The binder covered a mixed surface of the DUF4174 domain-containing protein from Algibacter mikhailovii. Helices along one side presented phenylalanines, leucines and lysines, neighbouring strands added aliphatic and polar side chains, and a loop ending in a tryptophan completed the site.

The target sequence, possibly one domain of the full protein, was: MFIKVNGQHLDNYKWKNRILIVKTLNENSPKYKAQLKEFKNAFSELKERKLILFLIVGDKYQKIDGDALEINTTWKSLEDKHKNISDDSDDFEVVLIGLDGGIKLKKQDVLTTKELYNVIDRMPMRLNELKHKK

The starting design, a minibinder of 92 residues, was: SREARRAAEEIMFFIMLRGIPPDIDPKLQAKLLKAFERVARRFAERLVEKGADAGELAELLVKRVSRVKEFTPESIDRLERELLEDAERFLR

Co-folded model of the target and the binder:
């Protein structure tokens, strides 16, 4: 079972979206900046894989959904209980959550798009998606 | 068109990723977000028609935000006008 974000259960995305959480204590982290650069040309590939990004910077978070054009909000404050889970250093963390809600990858270094796609494309539900593509 | 919507979504993806500062007033964040949305929607069909790269336009727009020294309602209105000019030149 993975971390709640601002009191919301990530179970709402189960069987709908994969989730990539990118967490840093501050926005100036070199790893965080490098991670955002990895997404420079990734929009279509992330969208095809039904991936939602959660960016957590200090005590704030942002959800980026490639399907939503009419976005009404941006950065929101994390609830106090989520702050207790956060690392107090400049630590960086990336977590990939599959369609089944399970953690598929967790690392403290930049996740390249090549590595991300390789991990997702080996998942049984991804293979099923490709077999039944619309 | 679906292609134009996709292009606008790609622009807004980059704006959310790199274009909205987390540490400014939420009302200013919202105003900035709406300014970008207006630009993205206005130029989406021309991007598709010209076969231009939405990511490249988005990168150009994000760079202009980094030049803003102080976010106010007035500076965001100026920024929007500059973004419109940038998009127009990019698609000329």
């Amino acid at each position: 079972m993975f971390i709640k974000v601002n009191g919301q259960h990530l179970d709402n995305y189960k069987w709908k979206n994969r989730i990539l959480i990118v967490k840093t204590l501050n926005e100036n982290s070199p790893k965080y900046k490098a991670q955002l650069k990895e997404f420079k040309n990734a929009f279509s590939e992330l969208k095809e894989r039904k991936l939602i990004l959660f960016l957590i910077v200090g005590d704030k978070y942002q959800k980026i959904d490639g399907d939503a054009l009419e976005i009404n909000t941006t950065w929101k404050s994390l609830e106090d209980k989520h702050k207790n889970i956060s690392d107090d250093s400049d630590d960086f963390e990336v977590v990939l959550i599959g369609l089944d809600g399970g953690i598929k990858l967790k690392k403290q270094d930049v996740l390249t798009t090549k590595e991300l796609y390789n991990v997702i494309d080996r998942m049984p539900m991804r293979l099923n998606e490709l077999k039944h593509k619309k | 068109s679906r292609e134009a919507r996709r292009a606008a979504e790609e622009i807004m993806f980059f704006i959310m990723l790199r274009g909205i500062p987390p540490d400014i007033d939420p009302k200013l964040q919202a105003k900035l977000l709406k300014a970008f949305e207006r630009v993205a929607r206005r130029f989406a069909e021309r991007l598709v028609e010209k076969g231009a790269d939405a990511g490249e336009l988005a990168e150009l727009l994000v760079k202009r935000v980094s030049r803003v020294k102080e976010f106010t309602p007035e500076s965001i209105d100026r920024l929007e006008r500059e973004l419109l000019e940038d998009a127009e030149r990019f698609l000329r």

All structures described here were predicted, and every effect on binding was computed from them rather than measured. Each step made one or two replacements in the running best, which at first was the starting design.

The first step, F13L, concerned a residue of the binder's first helix whose ring lay among the target's Phe39, Phe43, Leu46, Leu53 and Ile64. The variant scored far below the starting design and could not be placed on the target with confidence. Leucine is hydrophobic too, so the result suggested that this patch needed the size or flat face of the ring.

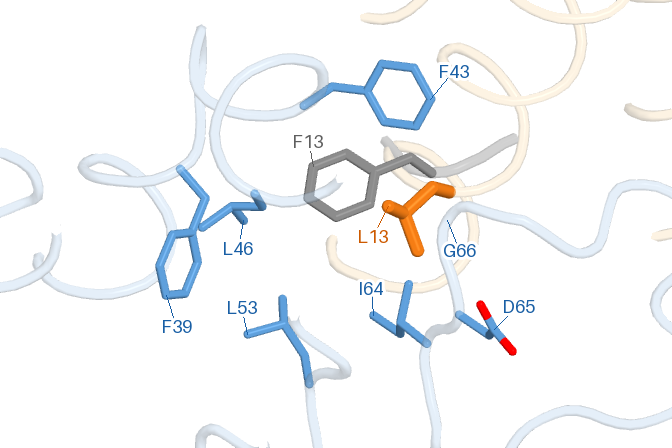
F13L laid onto the earlier pose, with the old side chain in gray, the new one in orange, and target residues including Phe39, Phe43 and Ile64 in blue. Only one of the repeated predictions is pictured each time, with dashes for its possible hydrogen bonds; the text follows the consensus of the predictions, so the two can differ.

R6M replaced a first-helix arginine that only grazed the target's Phe43. Predicted affinity stayed about level, and the replacement was not kept. Methionine made the same glancing contact, as might be expected at the rim of an interface.

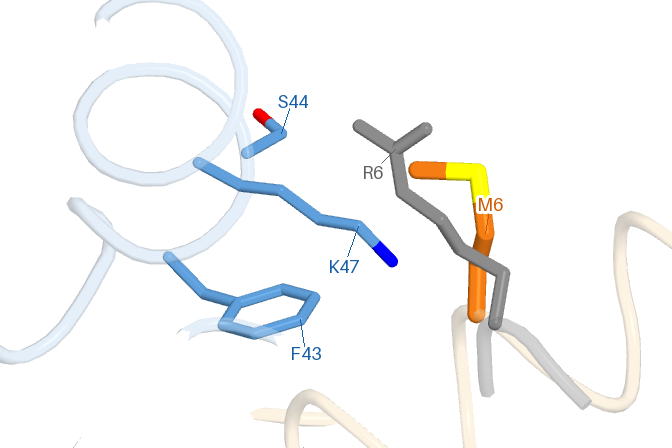
R6M beside the target's Phe43, Ser44 and Lys47.

F13H was paired with L17Y, changing both Phe13 and a leucine one turn along that rested against the target's Leu36, Phe39 and Ile64. The calculation strongly disfavored the pair and gave no reliable complex. Both replacements brought polar groups to a nonpolar surface, where burial without a hydrogen-bond partner is costly, but either could have been responsible.

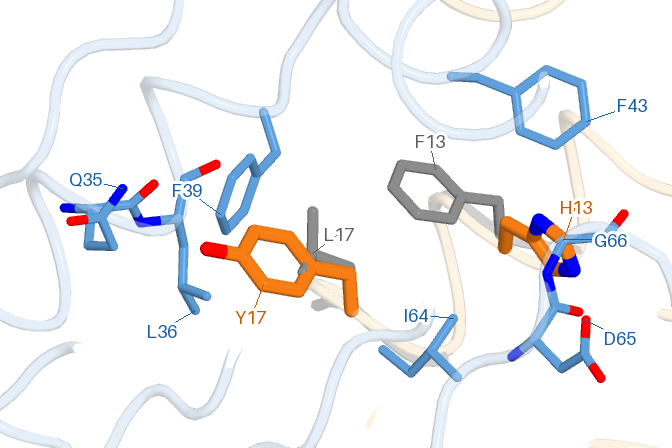
F13H and L17Y laid onto the earlier pose, near the target's Leu36, Phe39, Phe43 and Ile64.

The next step combined E10R with Q29E. The binder's Glu10, in the first helix, lay against the target's Phe43, while its Gln29, in the second, hydrogen-bonded to the target's Thr74 and the backbone of Trp75. Predicted affinity fell steeply, and the binding mode became uncertain. Glutamate lacks the amide donor of glutamine, and arginine reversed the charge at position 10; the two effects could not be separated.

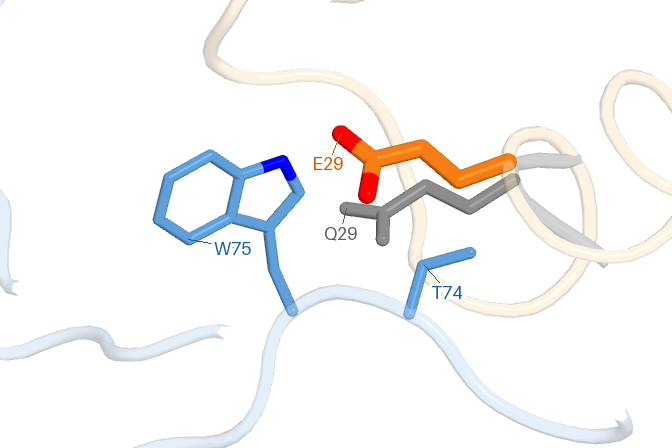
Q29E laid onto the earlier pose, with the target's Thr74 and Trp75.

M16E altered a first-helix methionine that contacted the target's Gln62 and Ile64 and made a backbone hydrogen bond to Gln62. It underperformed badly in silico, yielding no dependable pose. A carboxylate was probably a poor substitute for a flexible, nonpolar chain beside the isoleucine.

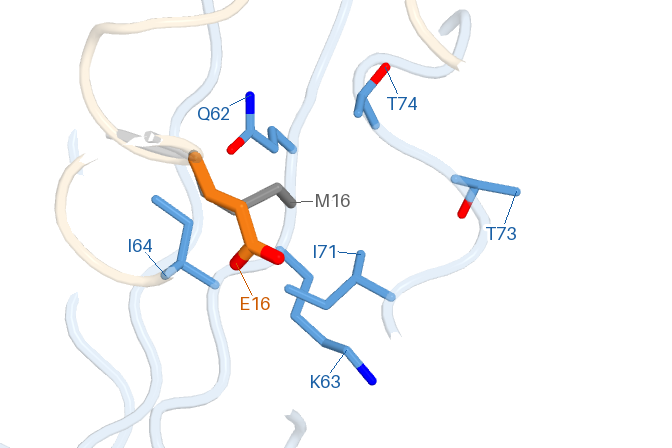
M16E laid onto the earlier pose, near the target's Gln62, Ile64 and Ile71.

With L17K, a lysine took the place of the leucine facing the target's Leu36, Phe39 and Ile64. This design scored far below the running best. The binder was modelled in a different pose, with its Lys17 just brushing the target's Pro124, presumably because the original arrangement would have buried a charge among hydrophobic groups.

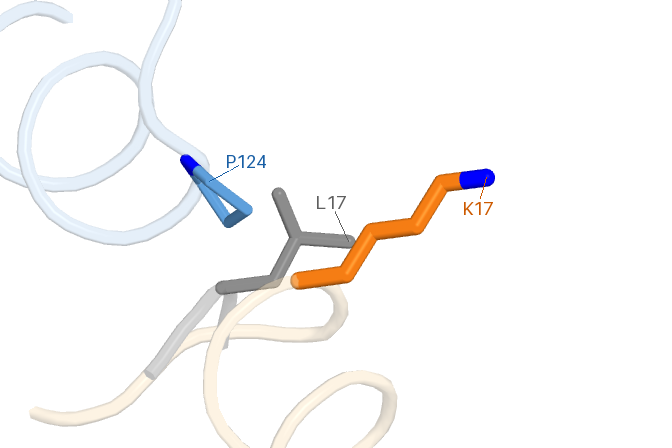
L17K near the target's Pro124, with the old binder laid onto the new pose.

F13E and L17F together changed the two binder residues that shared the target's Phe39 and Ile64. Predicted affinity dropped sharply, and no trustworthy complex emerged. Exchanging a ring for a charge at position 13 was a plausible cause, although the bulkier residue at position 17 may also have contributed.

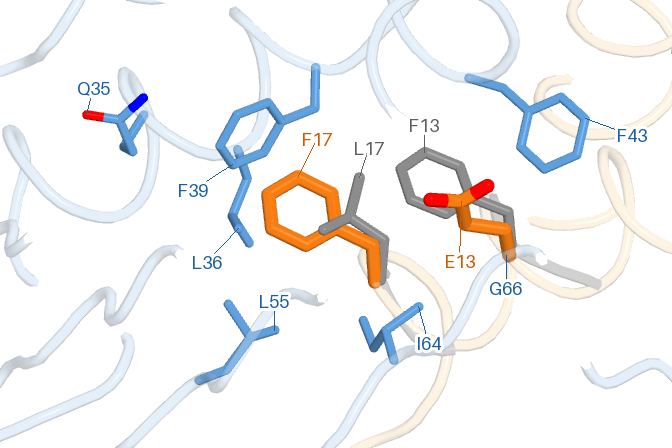
F13E and L17F laid onto the earlier pose, among the target's Leu36, Phe39, Phe43 and Ile64.

E10L changed only the glutamate lying against the target's Phe43. It was heavily disfavored by the calculation, which found no convincing placement for the binder. Leucine might seem a natural partner for an aromatic ring, so that contact did not explain the loss. The carboxylate may have had a polar role nearby.

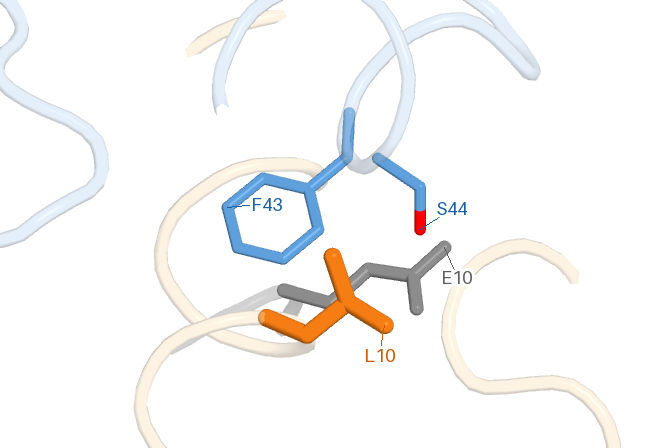
E10L laid onto the earlier pose, beside the target's Phe43 and Ser44.

In the loop after the binder's first helix, P22W replaced a proline that touched the target's Glu27 and Trp75. The variant scored below the running best. Tryptophan kept those partners and reached the target's Val57 and Lys60, but the binder's Ile20 lost its backbone hydrogen bond to Trp75, and its Gln29 no longer packed against that residue. The large ring seemed to gain contacts at its neighbours' expense.

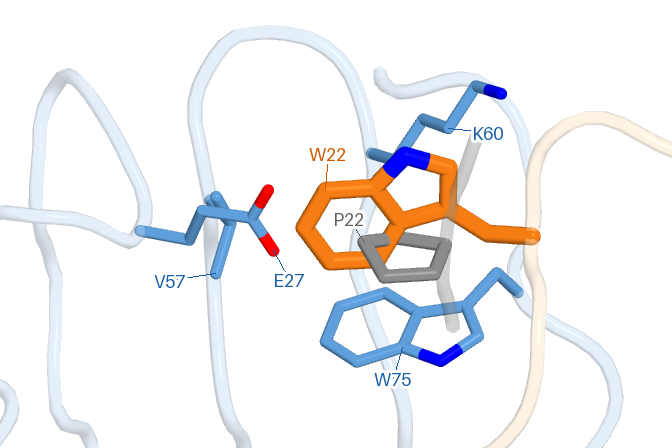
P22W with the target's Glu27, Val57, Lys60 and Trp75.

P22Y put a different aromatic residue in place of the same proline, and it underperformed in silico. Tyrosine touched the same target residues as tryptophan had and added a hydrogen bond to the backbone of Val57. These contacts did not account for the decline; perhaps the loop accommodated bulky rings poorly.

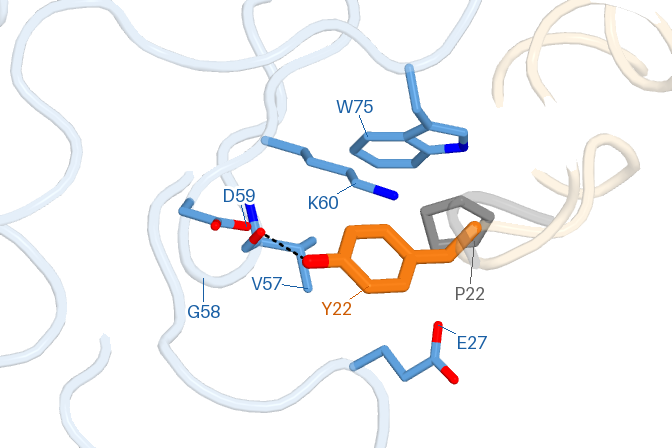
P22Y with target residues including Glu27, Val57, Lys60 and Trp75.

A30K lengthened a second-helix alanine that had no persistent contact with the target. Predicted affinity rose, and the variant became the running best. The new lysine lay against the target's Thr74. Elsewhere, the binder's Glu10 gained contact with the target's Asn41 and hydrogen bonds to the backbone of Ala42 and Phe43, while the binder's Asp23 no longer sat close to the like-charged target Glu27. The benefit may therefore have come partly from better seating of the whole binder.

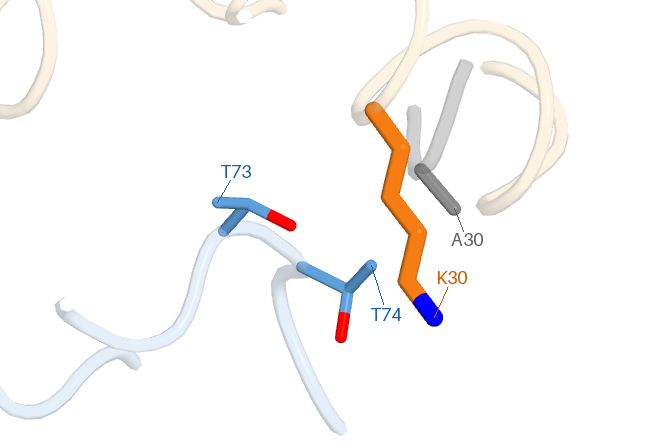
A30K beside the target's Thr73 and Thr74.

With Lys30 carried forward, I20Y replaced the loop isoleucine whose backbone hydrogen-bonded to the target's Trp75. The result scored far below the running best. The pose shifted, the backbone of the new tyrosine bonded to the target's Gln62 instead, and the binder's Glu10 lost its recent gains. The ring probably could not fit without displacing the binder.

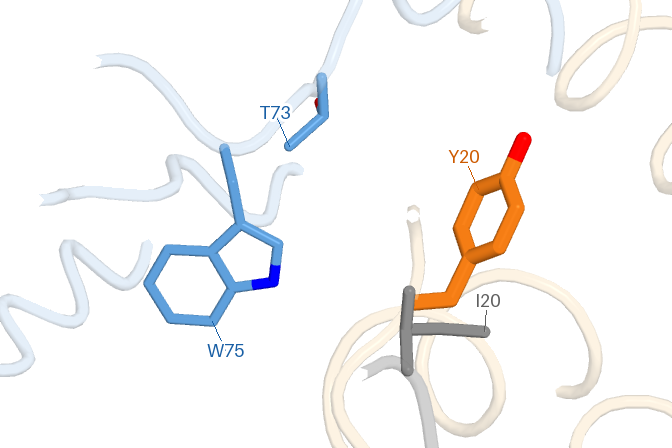
I20Y near the target's Thr73 and Trp75.

L33F and A54M involved two marginal contacts, those of the second-helix Leu33 with the target's Thr73 and of the third-helix Ala54 with the target's Asn41. The calculation showed no real preference, and neither was retained. Phenylalanine packed against the target's Glu70 and Thr73, while methionine remained peripheral. A new salt bridge from the binder's Glu56 to the target's Lys40 may have been offset by the binder's Glu37 approaching Glu70 and its Met16 losing a backbone hydrogen bond.

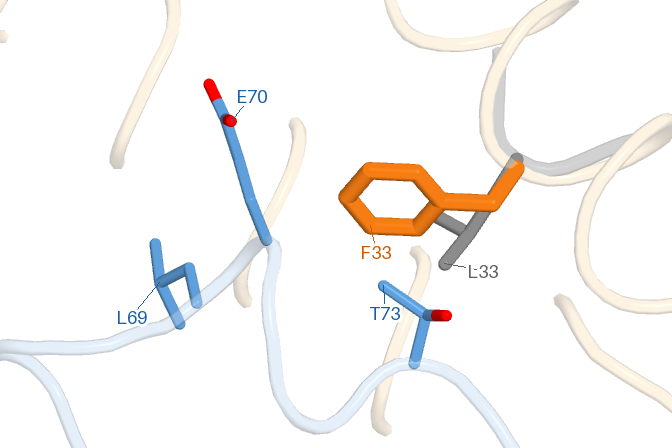
L33F with the target's Leu69, Glu70 and Thr73.

P22Q returned to the proline beside the target's Glu27 and Trp75. It scored on a par with the running best, so proline stayed. Glutamine contacted the target's Val57 and Trp75. Its acceptance suggested that the aromatic replacements had suffered more from their bulk than from the loss of proline's rigidity.

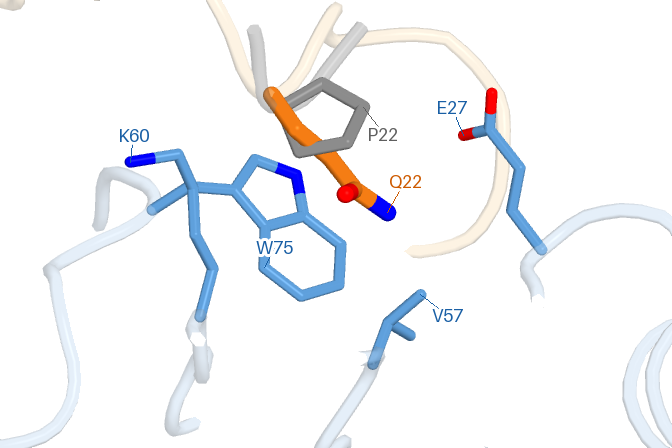
P22Q with the target's Glu27, Val57, Lys60 and Trp75.

In the binder's third helix, E59L replaced a glutamate that formed salt bridges with the target's Lys37 and Lys40. Predicted affinity fell a long way. Leucine still touched Lys37 but could pair with neither charge, and the first helix lost contacts with the target's Ser44 and Phe39. The salt bridges may have helped hold that helix in register.

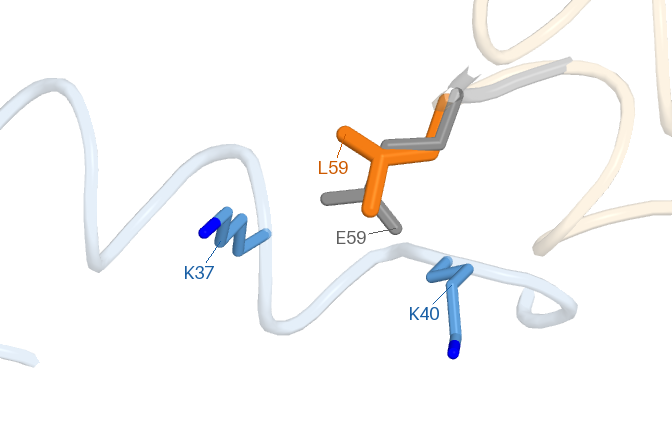
E59L facing the target's Lys37 and Lys40.

E59A shortened the same salt-bridging glutamate to alanine, and the design underperformed by a wide margin in silico. Alanine made no lasting contact with the target. Since a small and a large nonpolar residue fared alike, the missing carboxylate was the likeliest explanation.

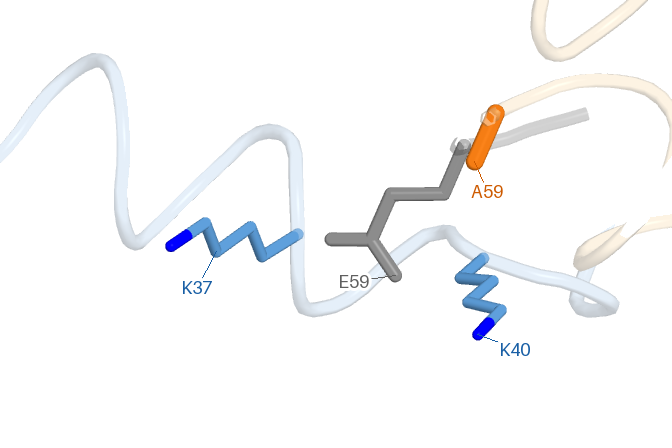
E59A facing the target's Lys37 and Lys40.

M16R and E37L were made together. The binder's Met16 now lay against the target's Ile64 and Ile71, with its backbone bonded to Gln62, and its second-helix Glu37 only skimmed the target's Leu69. The pair outperformed the running best in silico, and both were carried forward. Arginine kept the backbone bond and the Ile64 contact, added hydrogen bonds to the target's Gln62 and the backbone of Glu70 and Thr73, and formed a salt bridge with Glu70. Leucine settled against the target's Leu69 and Ile71. Either could have supplied the gain, though the nearby acidic Glu70 offered a further reason why glutamate had been disfavored at position 16.

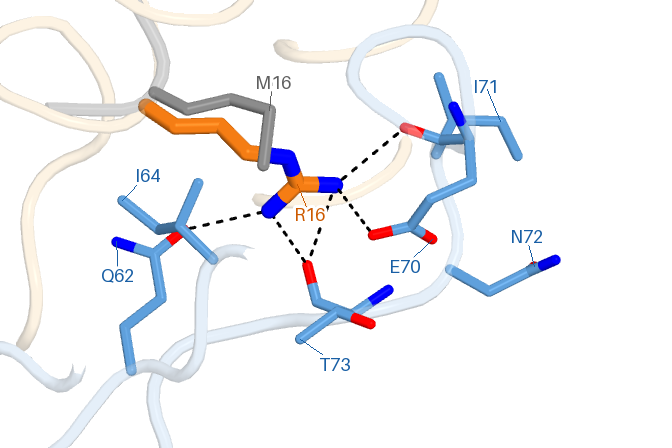
M16R among target residues including Gln62, Ile64, Glu70 and Thr73.

L17I exchanged the leucine, by then touching the target's Leu36, Phe39 and Leu55, for its isomer. Predicted affinity was essentially unchanged, and leucine was kept. Isoleucine held the same partners and also reached the target's Ile64, suggesting that this patch tolerated different aliphatic shapes.

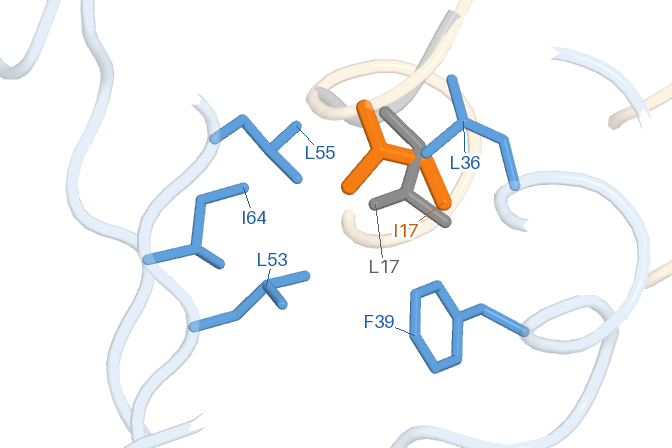
L17I among the target's Leu36, Phe39, Leu53, Leu55 and Ile64.

R16K and L17V shortened both the arginine paired with the target's Glu70 and the adjacent leucine on the hydrophobic patch. The variant scored about level with the running best and was not adopted. Lysine lacked the salt bridge but hydrogen-bonded to the backbone of the target's Asp67, Ala68 and Glu70, while valine kept contact with the target's Leu36 and Phe39 and lost Leu55. A long cation beside a branched hydrophobe appeared to be sufficient.

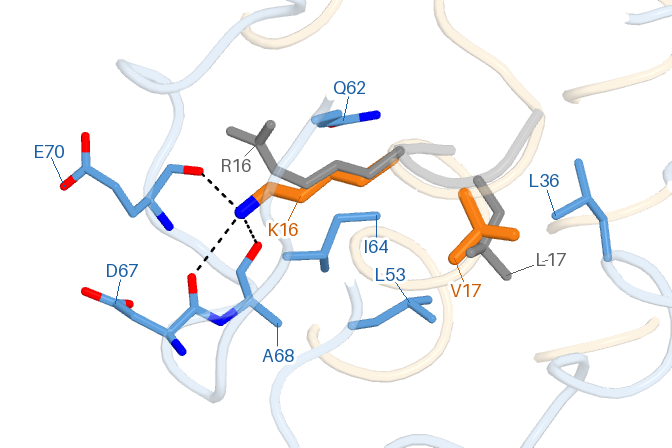
R16K and L17V with target residues including Leu36, Gln62, Asp67, Ala68 and Glu70.

The best design overall carried M16R, A30K and E37L. It scored far above the start, and its interface was predicted with confidence. Its sequence was: SREARRAAEEIMFFIRLRGIPPDIDPKLQKKLLKAFLRVARRFAERLVEKGADAGELAELLVKRVSRVKEFTPESIDRLERELLEDAERFLR

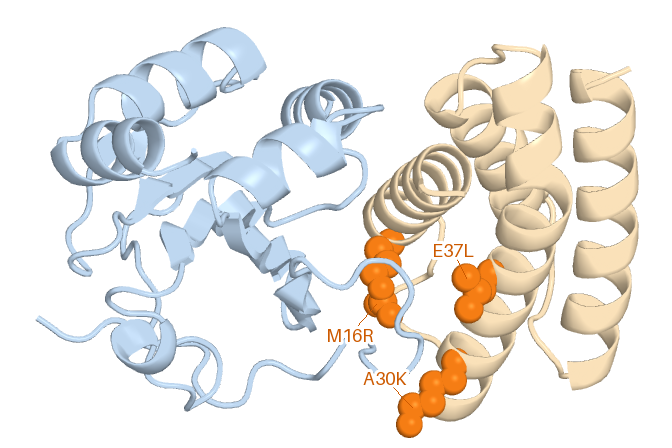
The final complex, with the target in pale blue, the binder in pale orange, and the side chains changed by M16R, A30K and E37L as orange spheres.

The predictions favored a binder whose first helix covered the target's hydrophobic patch with phenylalanine at position 13 and a branched aliphatic residue at 17. Around that core they favored glutamate at 10, bonded to the target backbone from Ala42 to Ser44, and glutamate at 59, paired with the target's Lys37 and Lys40. The target loop from Ala68 to Trp75 was best matched by lysine at 30 and by a long cationic residue at 16 combined with leucine at 37, while the binder's Ile20 and Gln29 held the tryptophan. The replacements to avoid, by the same calculations, were a smaller or polar residue at 13, lysine at 17, an acid at 16, removal of the carboxylate at 10 or 59, and bulky aromatic rings at loop positions 20 and 22, even where they added contacts.